# Substitutions in a nanobody against a Halomicrobium blue copper protein

An aspartate on a β-strand of the target, a blue (type 1) copper domain protein from Halomicrobium, placed a negative charge beside a nonpolar patch formed by an alanine and a phenylalanine. The starting nanobody covered both features. All structures and binding effects described here were computed, and none was measured.

Target sequence: MLGTGVLGGCLSDSRDRTIAVGPGHRTVFEPEAVTVPSGATITWVLKSDNHNVVPATVPAGSDWEGTPGRPSITYGSGYSYETTFTISGTYDYFCQPHVDAGMTGSVVVE

Starting nanobody: QVQLQESGGGLVQPGGSLRLSCAASGRTDGTILMSWFRQAPGKEREFVATAAAAGGSTFYADSVQGRFTVSRDNAKNTVYLQMNSLKPEDTAVYYCAIIIRRSVGRYDLYWGQGTQVTVSS

Predicted complex (target, then binder):
């Protein structure tokens, strides 16, 4: 069985991940943490209104800026944002309007 | 386990300046965000500014953009808010908040007790 028993996503489709933003109107990123190989594309899909994706801590050399605009710029349900990560390390991010709820997540790039 | 102490609040005239400080102590390893919020009487608490660890990145509410500057001193575990060109609508209790990553996917949020800023002629 090709693809079975393989750890770490040897199939090219498994390297990319989708993160739900605010599913069920909860102030969370789901899953809250993902681990992907270098070169993977991460897609955030908003499931409720008033969210963004803002970097908190990124690896040295990363220029990742998250969703466009200042922290006051938010997006609504159905909005999709994606980026491809190449620099290895841990990317911590947050939703600025919901910092007070601790709405945070991580992408670990191997 | 983590304590936050705000300082620097007070009474100031419109157009004046204040500098707030918030010192974090305790188990602060893994701090990724240091933020300021404010709450005016009868209003919901609102975001003011965040200093993220990522390359010294800073973020501001539209209402304070260009007037307020947030900064961090990581050696002192302290975040500052320089408030210039103050207006009566900036009157509020200002709260410090920090987010600490304890492990991948596990974050803790801590709040200070607040410091009063009053802008009045």
């Amino acid at each position: 069985m090709l693809g079975t028993g393989v750890l770490g996503g040897c199939l090219s489709d498994s390297r990319d991940r989708t993160i739900a933003v605010g599913p069920g109107h909860r102030t969370v990123f789901e899953p809250e943490a993902v681990t992907v190989p270098s070169g993977a594309t991460i897609t955030w899909v908003l499931k409720s209104d008033n969210h963004n994706v803002v970097p908190a801590t990124v690896p040295a050399g990363s220029d990742w800026e998250g969703t466009p605009g200042r922290p006051s710029i938010t997006y609504g349900s159905g909005y999709s944002y994606e980026t491809t990560f190449t620099i290895s390390g841990t990317y911590d991010y947050f939703c600025q309007p919901h910092v007070d709820a601790g709405m945070t997540g991580s992408v670990v790039v191997e | 386990q983590v304590q936050l102490q705000e300082s620097g609040g007070g009474l100031v005239q419109p157009g004046g300046s204040l500098r707030l400080s918030c010192a974090a102590s305790g188990r602060t390893d893994g701090t990724i965000l240091m933020s300021w919020f404010r709450q005016a009487p009868g209003k919901e608490r609102e975001f003011v500014a965040t200093a993220a660890a990522a390359g010294g990145s800073t973020f501001y509410a539209d209402s304070v953009q260009g007037r307020f500057t947030v900064s961090r001193d990581n050696a002192k575990n302290t975040v500052y808010l320089q408030m210039n060109s103050l207006k009566p609508e900036d009157t509020a209790v200002y709260y410090c908040a920090i987010i600490i990553r304890r492990s991948v996917g596990r974050y803790d949020l801590y709040w200070g007790q607040g410091t009063q800023v009053t802008v009045s002629s």

Residues were numbered sequentially along each chain, without an antibody numbering scheme. The binder's CDR3 met that aspartate, Asp92, through Arg101 and Tyr107. CDR1 and CDR2 lay over target Ala56 and Phe94, while framework aromatics rested against target Gln96, Val99 and Asp100. Each step was made on, and compared with, the best design so far, called the incumbent.

## CDR2 and the strands around target Asp92

Step 1 put arginine in place of Gly55 in CDR2, and predicted affinity was higher. The glycine had made no stable contact, whereas the arginine lay against target Asp63 and hydrogen-bonded to the backbone of target Ser62 and Trp64. Binder Ala54 also gained contact with target Pro55. A long, positive hydrogen-bond donor probably suited this acidic loop, and the substitution was carried forward.

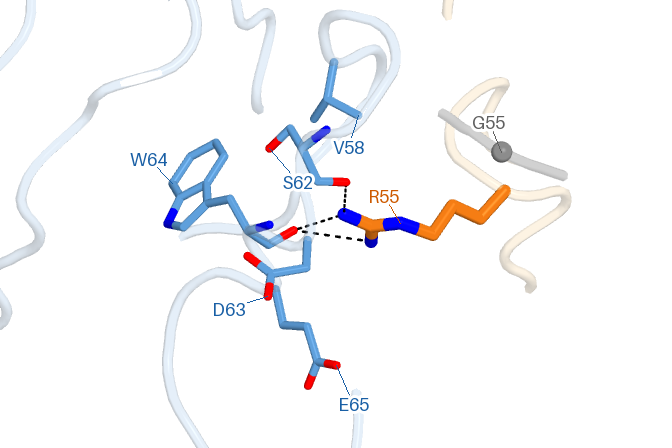
Arginine (orange) in place of binder Gly55 (gray), with target residues including Ser62, Asp63 and Trp64 in blue. Throughout, dashed lines are the polar contacts of just the one model drawn; the text follows the consensus of the predictions, so the two can differ.

With lysine in place of Arg101 in CDR3, step 2 gave lower predicted affinity. Both side chains lay against target Asp92 and formed a salt bridge with it, so the contacts did not explain the loss. Arginine's flat guanidinium group may have paired better with the carboxylate.

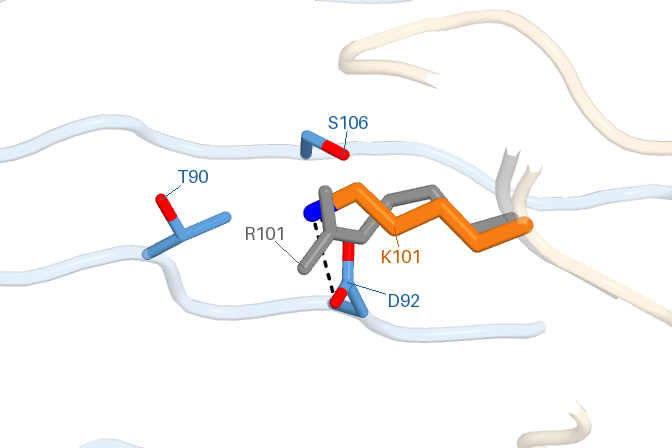
Lysine in place of binder Arg101, near target Thr90, Asp92 and Ser106.

Step 3 combined histidine in place of Ala52 in CDR2 with glutamate in place of Tyr107 in CDR3, and predicted affinity was far lower. The alanine had touched target Ala56, and the tyrosine had hydrogen-bonded to target Asp92, Ser106 and the Gly105 backbone. The variant could not be placed reliably on the target. Repulsion between glutamate and Asp92 was plausible, as was crowding by histidine, but neither was isolated.

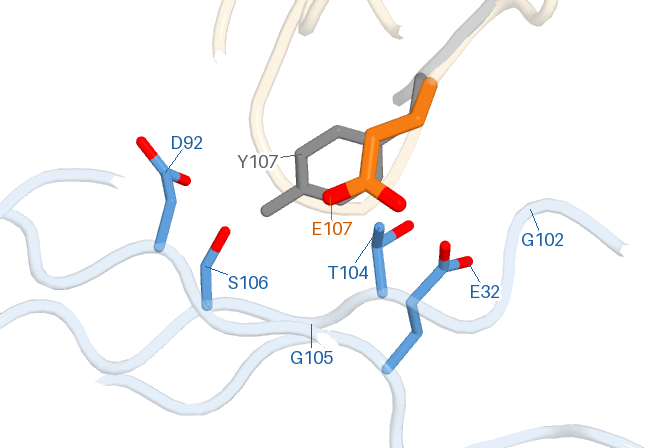
Glutamate in place of binder Tyr107, laid onto the earlier design's pose near target Glu32, Asp92 and Ser106.

Threonine in place of Ile99 in CDR3, at step 4, left predicted affinity about the same. Isoleucine had rested against target Thr104, which the smaller, more polar threonine only grazed. Loosening that contact had no evident cost here, and the incumbent stayed.

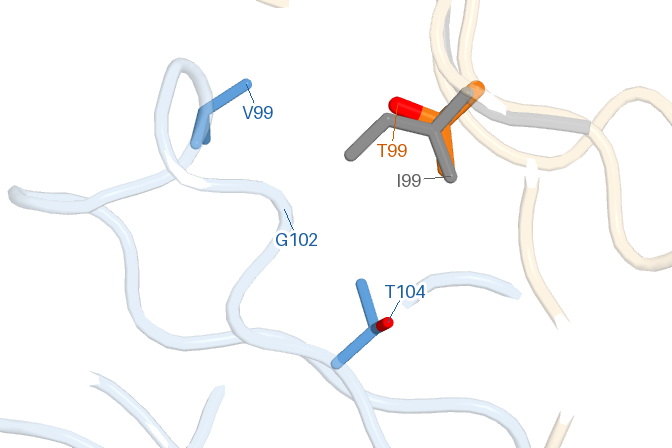
Threonine in place of binder Ile99, near target Val99, Gly102 and Thr104.

In step 5, valine in place of Ala52 in CDR2 gave higher predicted affinity. Valine kept the contact with target Ala56 and also reached target Phe94, suggesting that its extra methyl groups filled space over the nonpolar patch. Elsewhere, the backbone of binder Gly105 gained a hydrogen bond to target Ser106, while binder Leu33 and Ala54 lost contact with target Ala56 and Pro55, respectively. The incumbent now carried Val52 and Arg55.

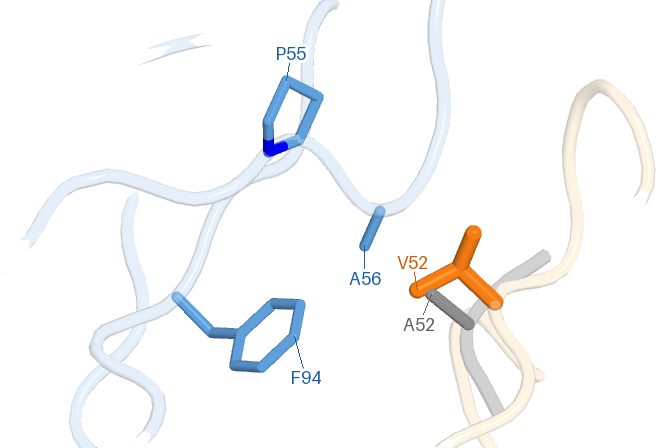
Valine in place of binder Ala52, near target Pro55, Ala56 and Phe94.

## CDR3 along target Thr104 to Ser106

Step 6 placed lysine in place of binder Tyr107, with little change in predicted affinity. Lysine exchanged the tyrosine's hydrogen bond to target Asp92 for a salt bridge and kept the contacts with target Thr104 and Ser106. It no longer engaged target Gly105, and the binder's own Gly105 lost its bond to target Ser106. Gains and losses may have cancelled, and the incumbent kept its tyrosine.

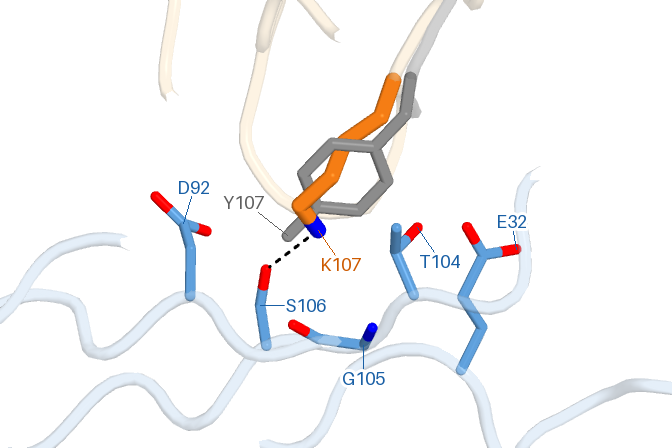
Lysine in place of binder Tyr107, near target Asp92, Thr104, Gly105 and Ser106.

Serine in place of binder Gly105, at step 7, made predicted affinity far lower. The glycine's backbone bond to target Ser106 disappeared, and serine merely brushed target Glu32 and Ala33. Binder Val104 picked up a backbone bond to Ser106, but binder Tyr107 lost its bond there, as did binder Ala53 with target Ala56. These scattered changes suggested that the loop had settled differently.

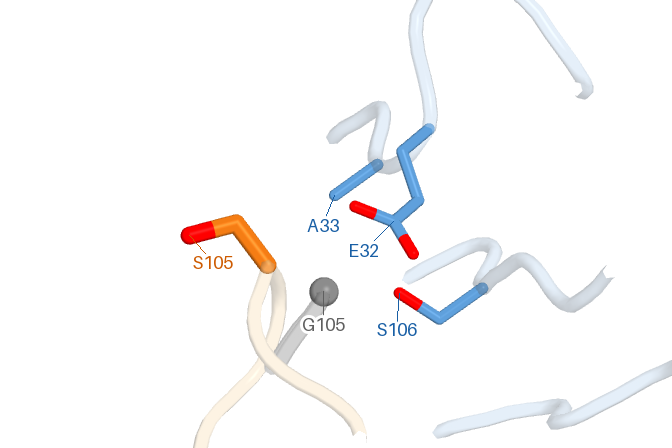
Serine in place of binder Gly105, near target Glu32, Ala33 and Ser106.

For methionine in place of binder Ile99, step 8, predicted affinity was essentially unchanged. The flexible, nonpolar methionine lay against target Thr104 as isoleucine had, added no new partner and was not adopted.

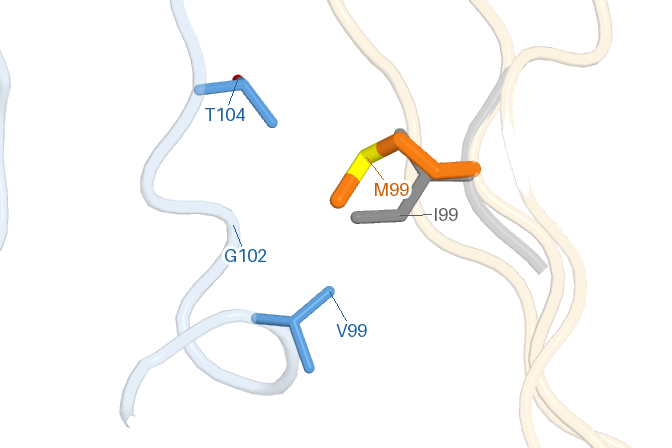
Methionine in place of binder Ile99, near target Val99, Gly102 and Thr104.

## The edges at target Ala56 and Asp100

Step 9 paired leucine in place of Ala53 in CDR2 with lysine in place of Tyr107 in CDR3, and predicted affinity was lower. Lysine again formed a salt bridge with target Asp92. Leucine found no lasting contact, binder positions 53 and 54 both lost their backbone hydrogen bonds to target Ala56, and binder Arg55 lost its bond to target Ser62. Because lysine alone had been neutral, the likelier cause was leucine's bulk disturbing the close backbone pairing.

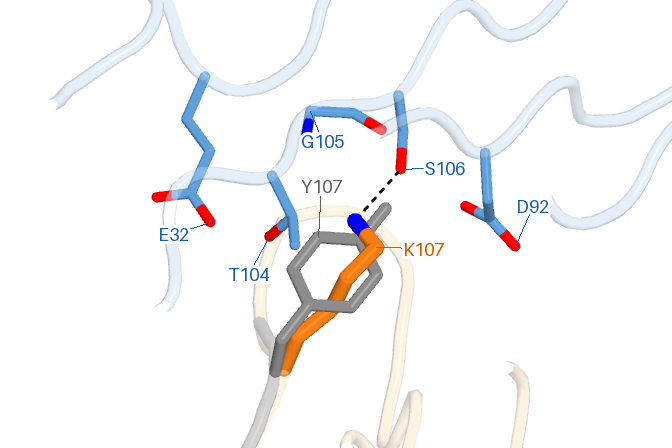
Lysine in place of binder Tyr107, with target Glu32, Asp92, Thr104 and Ser106.

Phenylalanine in place of Leu109 in CDR3 gave much lower predicted affinity in step 10. Either residue touched Asp100 on the target's helix. However, binder Gly105 lost its bond to target Ser106, and binder Tyr107 no longer sat closely against target Asp92. The larger, rigid ring may have displaced the rest of CDR3.

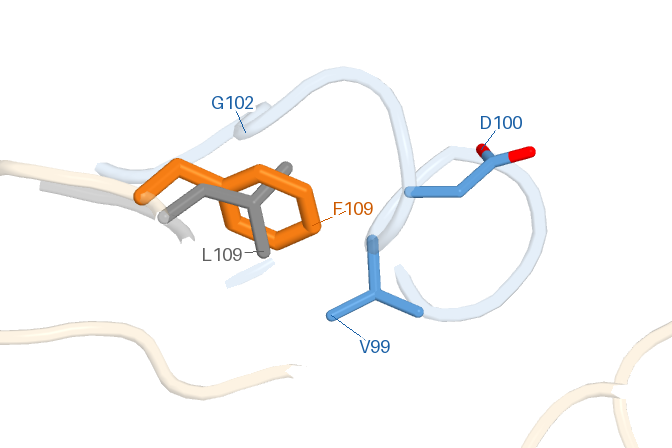
Phenylalanine in place of binder Leu109, near target Val99, Asp100 and Gly102.

At step 11, methionine in place of Ile32 in CDR1 left predicted affinity roughly level. Methionine retained the contacts with target Ala56 and Asp92 and extended to target Thr104, and binder Thr50 and Arg55 gained packing. The loss of the CDR2 backbone bonds to target Ala56 possibly offset those gains. Isoleucine stayed.

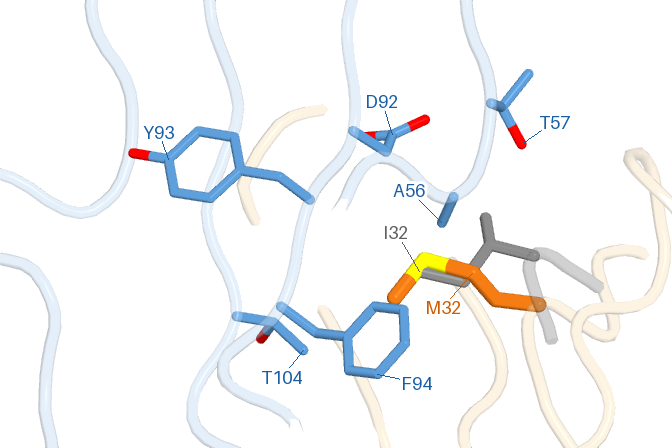
Methionine in place of binder Ile32, near target Ala56, Asp92 and Thr104.

## CDR3 over target Thr104, Asp92 and Glu32

Step 12 put leucine in place of binder Ile99, and predicted affinity was far lower. Leucine still lay against target Thr104, although binder Gly105 lost its bond to target Ser106. That bond had also gone in step 6 without a net penalty, so the contacts did not account for so large a drop.

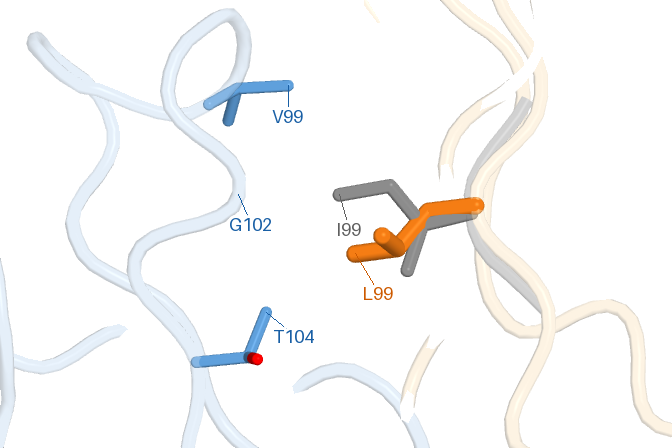
Leucine in place of binder Ile99, near target Val99, Gly102 and Thr104.

With valine in place of binder Ile99, in step 13, predicted affinity was again far lower. The shorter side chain scarcely reached target Val99 and Thr104, binder Ile32 left target Asp92, and the CDR2 backbone bonds to target Ala56 were lost. Since the similarly shaped threonine had been tolerated, neither size nor branching explained the pattern at this position.

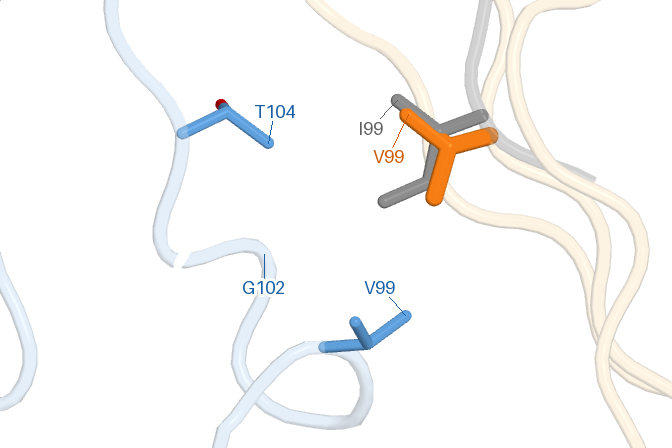
Valine in place of binder Ile99, near target Val99, Gly102 and Thr104.

Step 14 introduced tryptophan in place of Ala53 in CDR2 and asparagine in place of Arg101 in CDR3, giving lower predicted affinity. Tryptophan made no persistent contact and, as with leucine there, the backbone pairing with target Ala56 disappeared. The short, neutral asparagine hardly reached target Asp92 and could not replace the salt bridge. Either substitution could have been responsible.

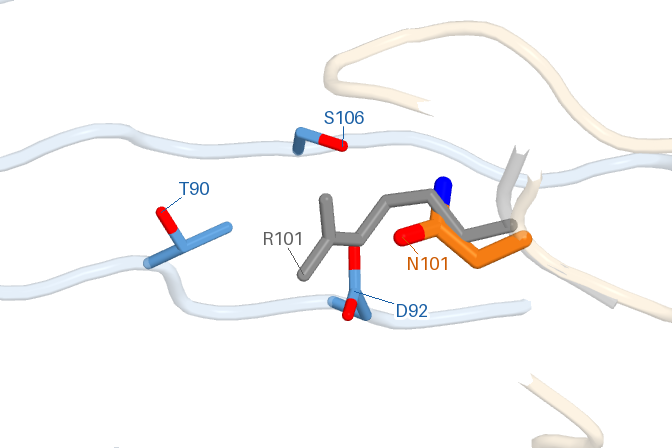
Asparagine in place of binder Arg101, near target Thr90, Asp92 and Ser106.

Step 15 introduced proline in place of Gly105 and lysine in place of Tyr107, both in CDR3, and predicted affinity was higher. Proline gave up the glycine's bond to target Ser106 and settled against target Glu32. Lysine formed the salt bridge with target Asp92 while preserving the tyrosine's hydrogen bonds to target Ser106 and the target Gly105 backbone, the latter missing in step 6. Binder Ala54 also reached target Val58. As lysine alone had been neutral, proline appeared to matter, perhaps by stiffening the loop in a shape that suited lysine, although it was never tested alone. Both substitutions joined the incumbent.

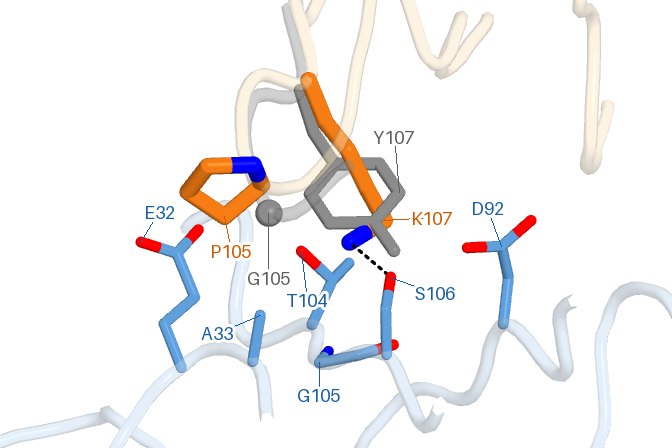
Proline in place of binder Gly105 and lysine in place of binder Tyr107, near target Glu32, Asp92, Gly105 and Ser106.

## The surroundings of target Phe94 and Asp92

Tyrosine in place of Phe59 in CDR2, at step 16, made no appreciable difference to predicted affinity. The ring stayed against target Val54 and Pro71 but lost contact with target Phe94. Its new hydroxyl found no hydrogen-bond partner on the target, and phenylalanine was retained.

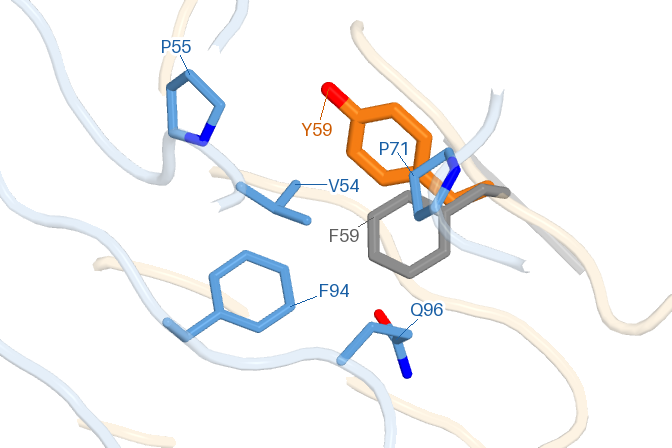
Tyrosine in place of binder Phe59, near target Val54, Pro71 and Phe94.

In step 17, serine in place of binder Arg101 gave far lower predicted affinity. Arginine had lain along target Thr90 and formed a salt bridge with target Asp92, which serine only skimmed. Binder Ile32, Phe47 and Ala54 each lost a contact too. Together with the lysine result, this suggested that the position needed both positive charge and arginine's reach or shape.

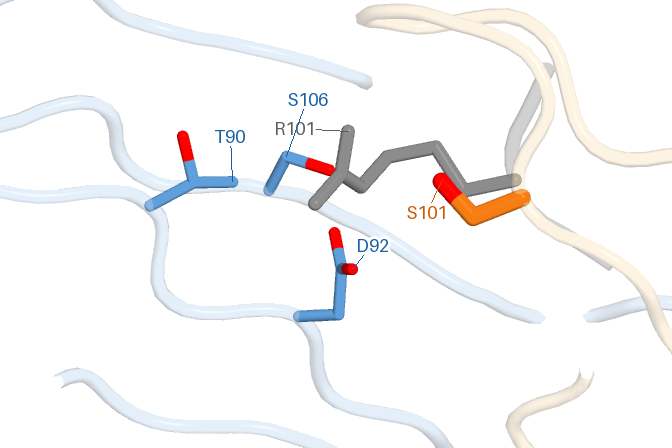
Serine in place of binder Arg101, near target Thr90, Asp92 and Ser106.

Step 18 combined asparagine in place of Ile32 in CDR1 with leucine in place of Lys107 in CDR3, and predicted affinity was much lower. Asparagine formed new hydrogen bonds to target Thr57 and Asp92. Leucine stayed against target Asp92 and Thr104 but lacked the lysine's salt bridge and hydrogen bonds, and binder Ala54 lost packing along target Ala56 to Val58. The new polar contacts evidently did not compensate, though the loss could not be assigned to either substitution.

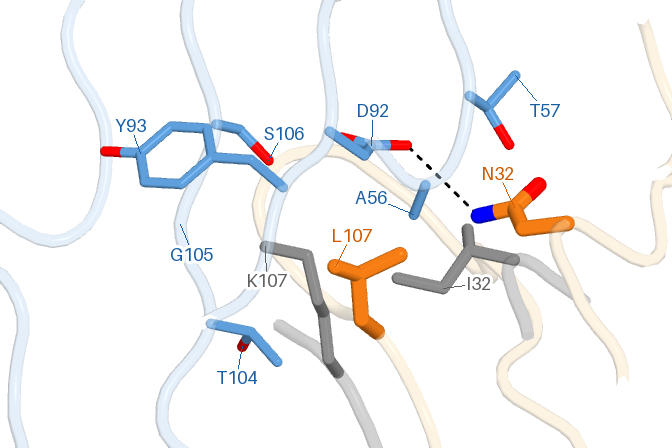
Asparagine in place of binder Ile32 and leucine in place of binder Lys107, near target Thr57, Asp92, Thr104 and Ser106.

Threonine in place of binder Ile32, at step 19, left predicted affinity far lower. Isoleucine had spanned target Ala56, Thr57 and Asp92, whereas threonine touched only Asp92, and binder Ala54 and Lys107 also lost packing. Given that methionine had been tolerated, a sizeable nonpolar side chain seemed necessary to bridge these two target strands.

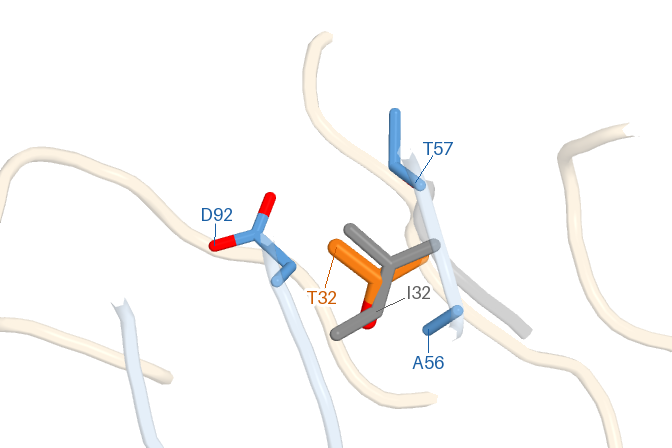
Threonine in place of binder Ile32, near target Ala56, Thr57 and Asp92.

## The whole interface

The best design overall came from step 15 and carried Val52, Arg55, Pro105 and Lys107. Its predicted affinity was far higher than that of the starting nanobody, and its interface was modelled with confidence.

Final nanobody: QVQLQESGGGLVQPGGSLRLSCAASGRTDGTILMSWFRQAPGKEREFVATAVAARGSTFYADSVQGRFTVSRDNAKNTVYLQMNSLKPEDTAVYYCAIIIRRSVPRKDLYWGQGTQVTVSS

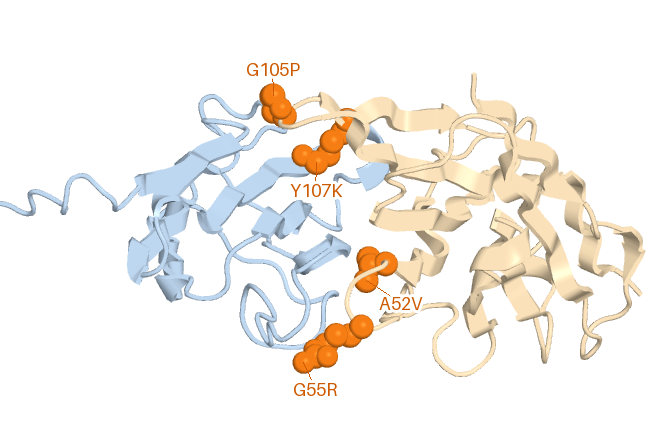
The whole final complex, with the target in pale blue, the binder in pale orange and the side chains that differ from the start as orange spheres.

Around target Asp92, the predictions favored long, positive side chains: arginine at binder position 101, and lysine at 107 when accompanied by proline at 105. Over target Ala56 and Phe94, they favored nonpolar packing, with valine at binder position 52 and isoleucine or methionine at 32. Alanines at binder positions 53 and 54 allowed backbone pairing with target Ala56, and arginine at 55 reached the loop at target Ser62. Either aromatic ring served at binder position 59, while the framework contacts from Phe37, Phe47 and Trp111 went untested.

In the binder, the predictions disfavored lysine or serine at 101, threonine at 32, serine at 105 and phenylalanine in place of Leu109. Position 99 accepted isoleucine, threonine or methionine but not leucine or valine, for unclear reasons. Bulky residues at 53, histidine at 52, asparagine at 32, and glutamate or leucine at 107 also appeared best avoided, although each was seen only alongside a second substitution.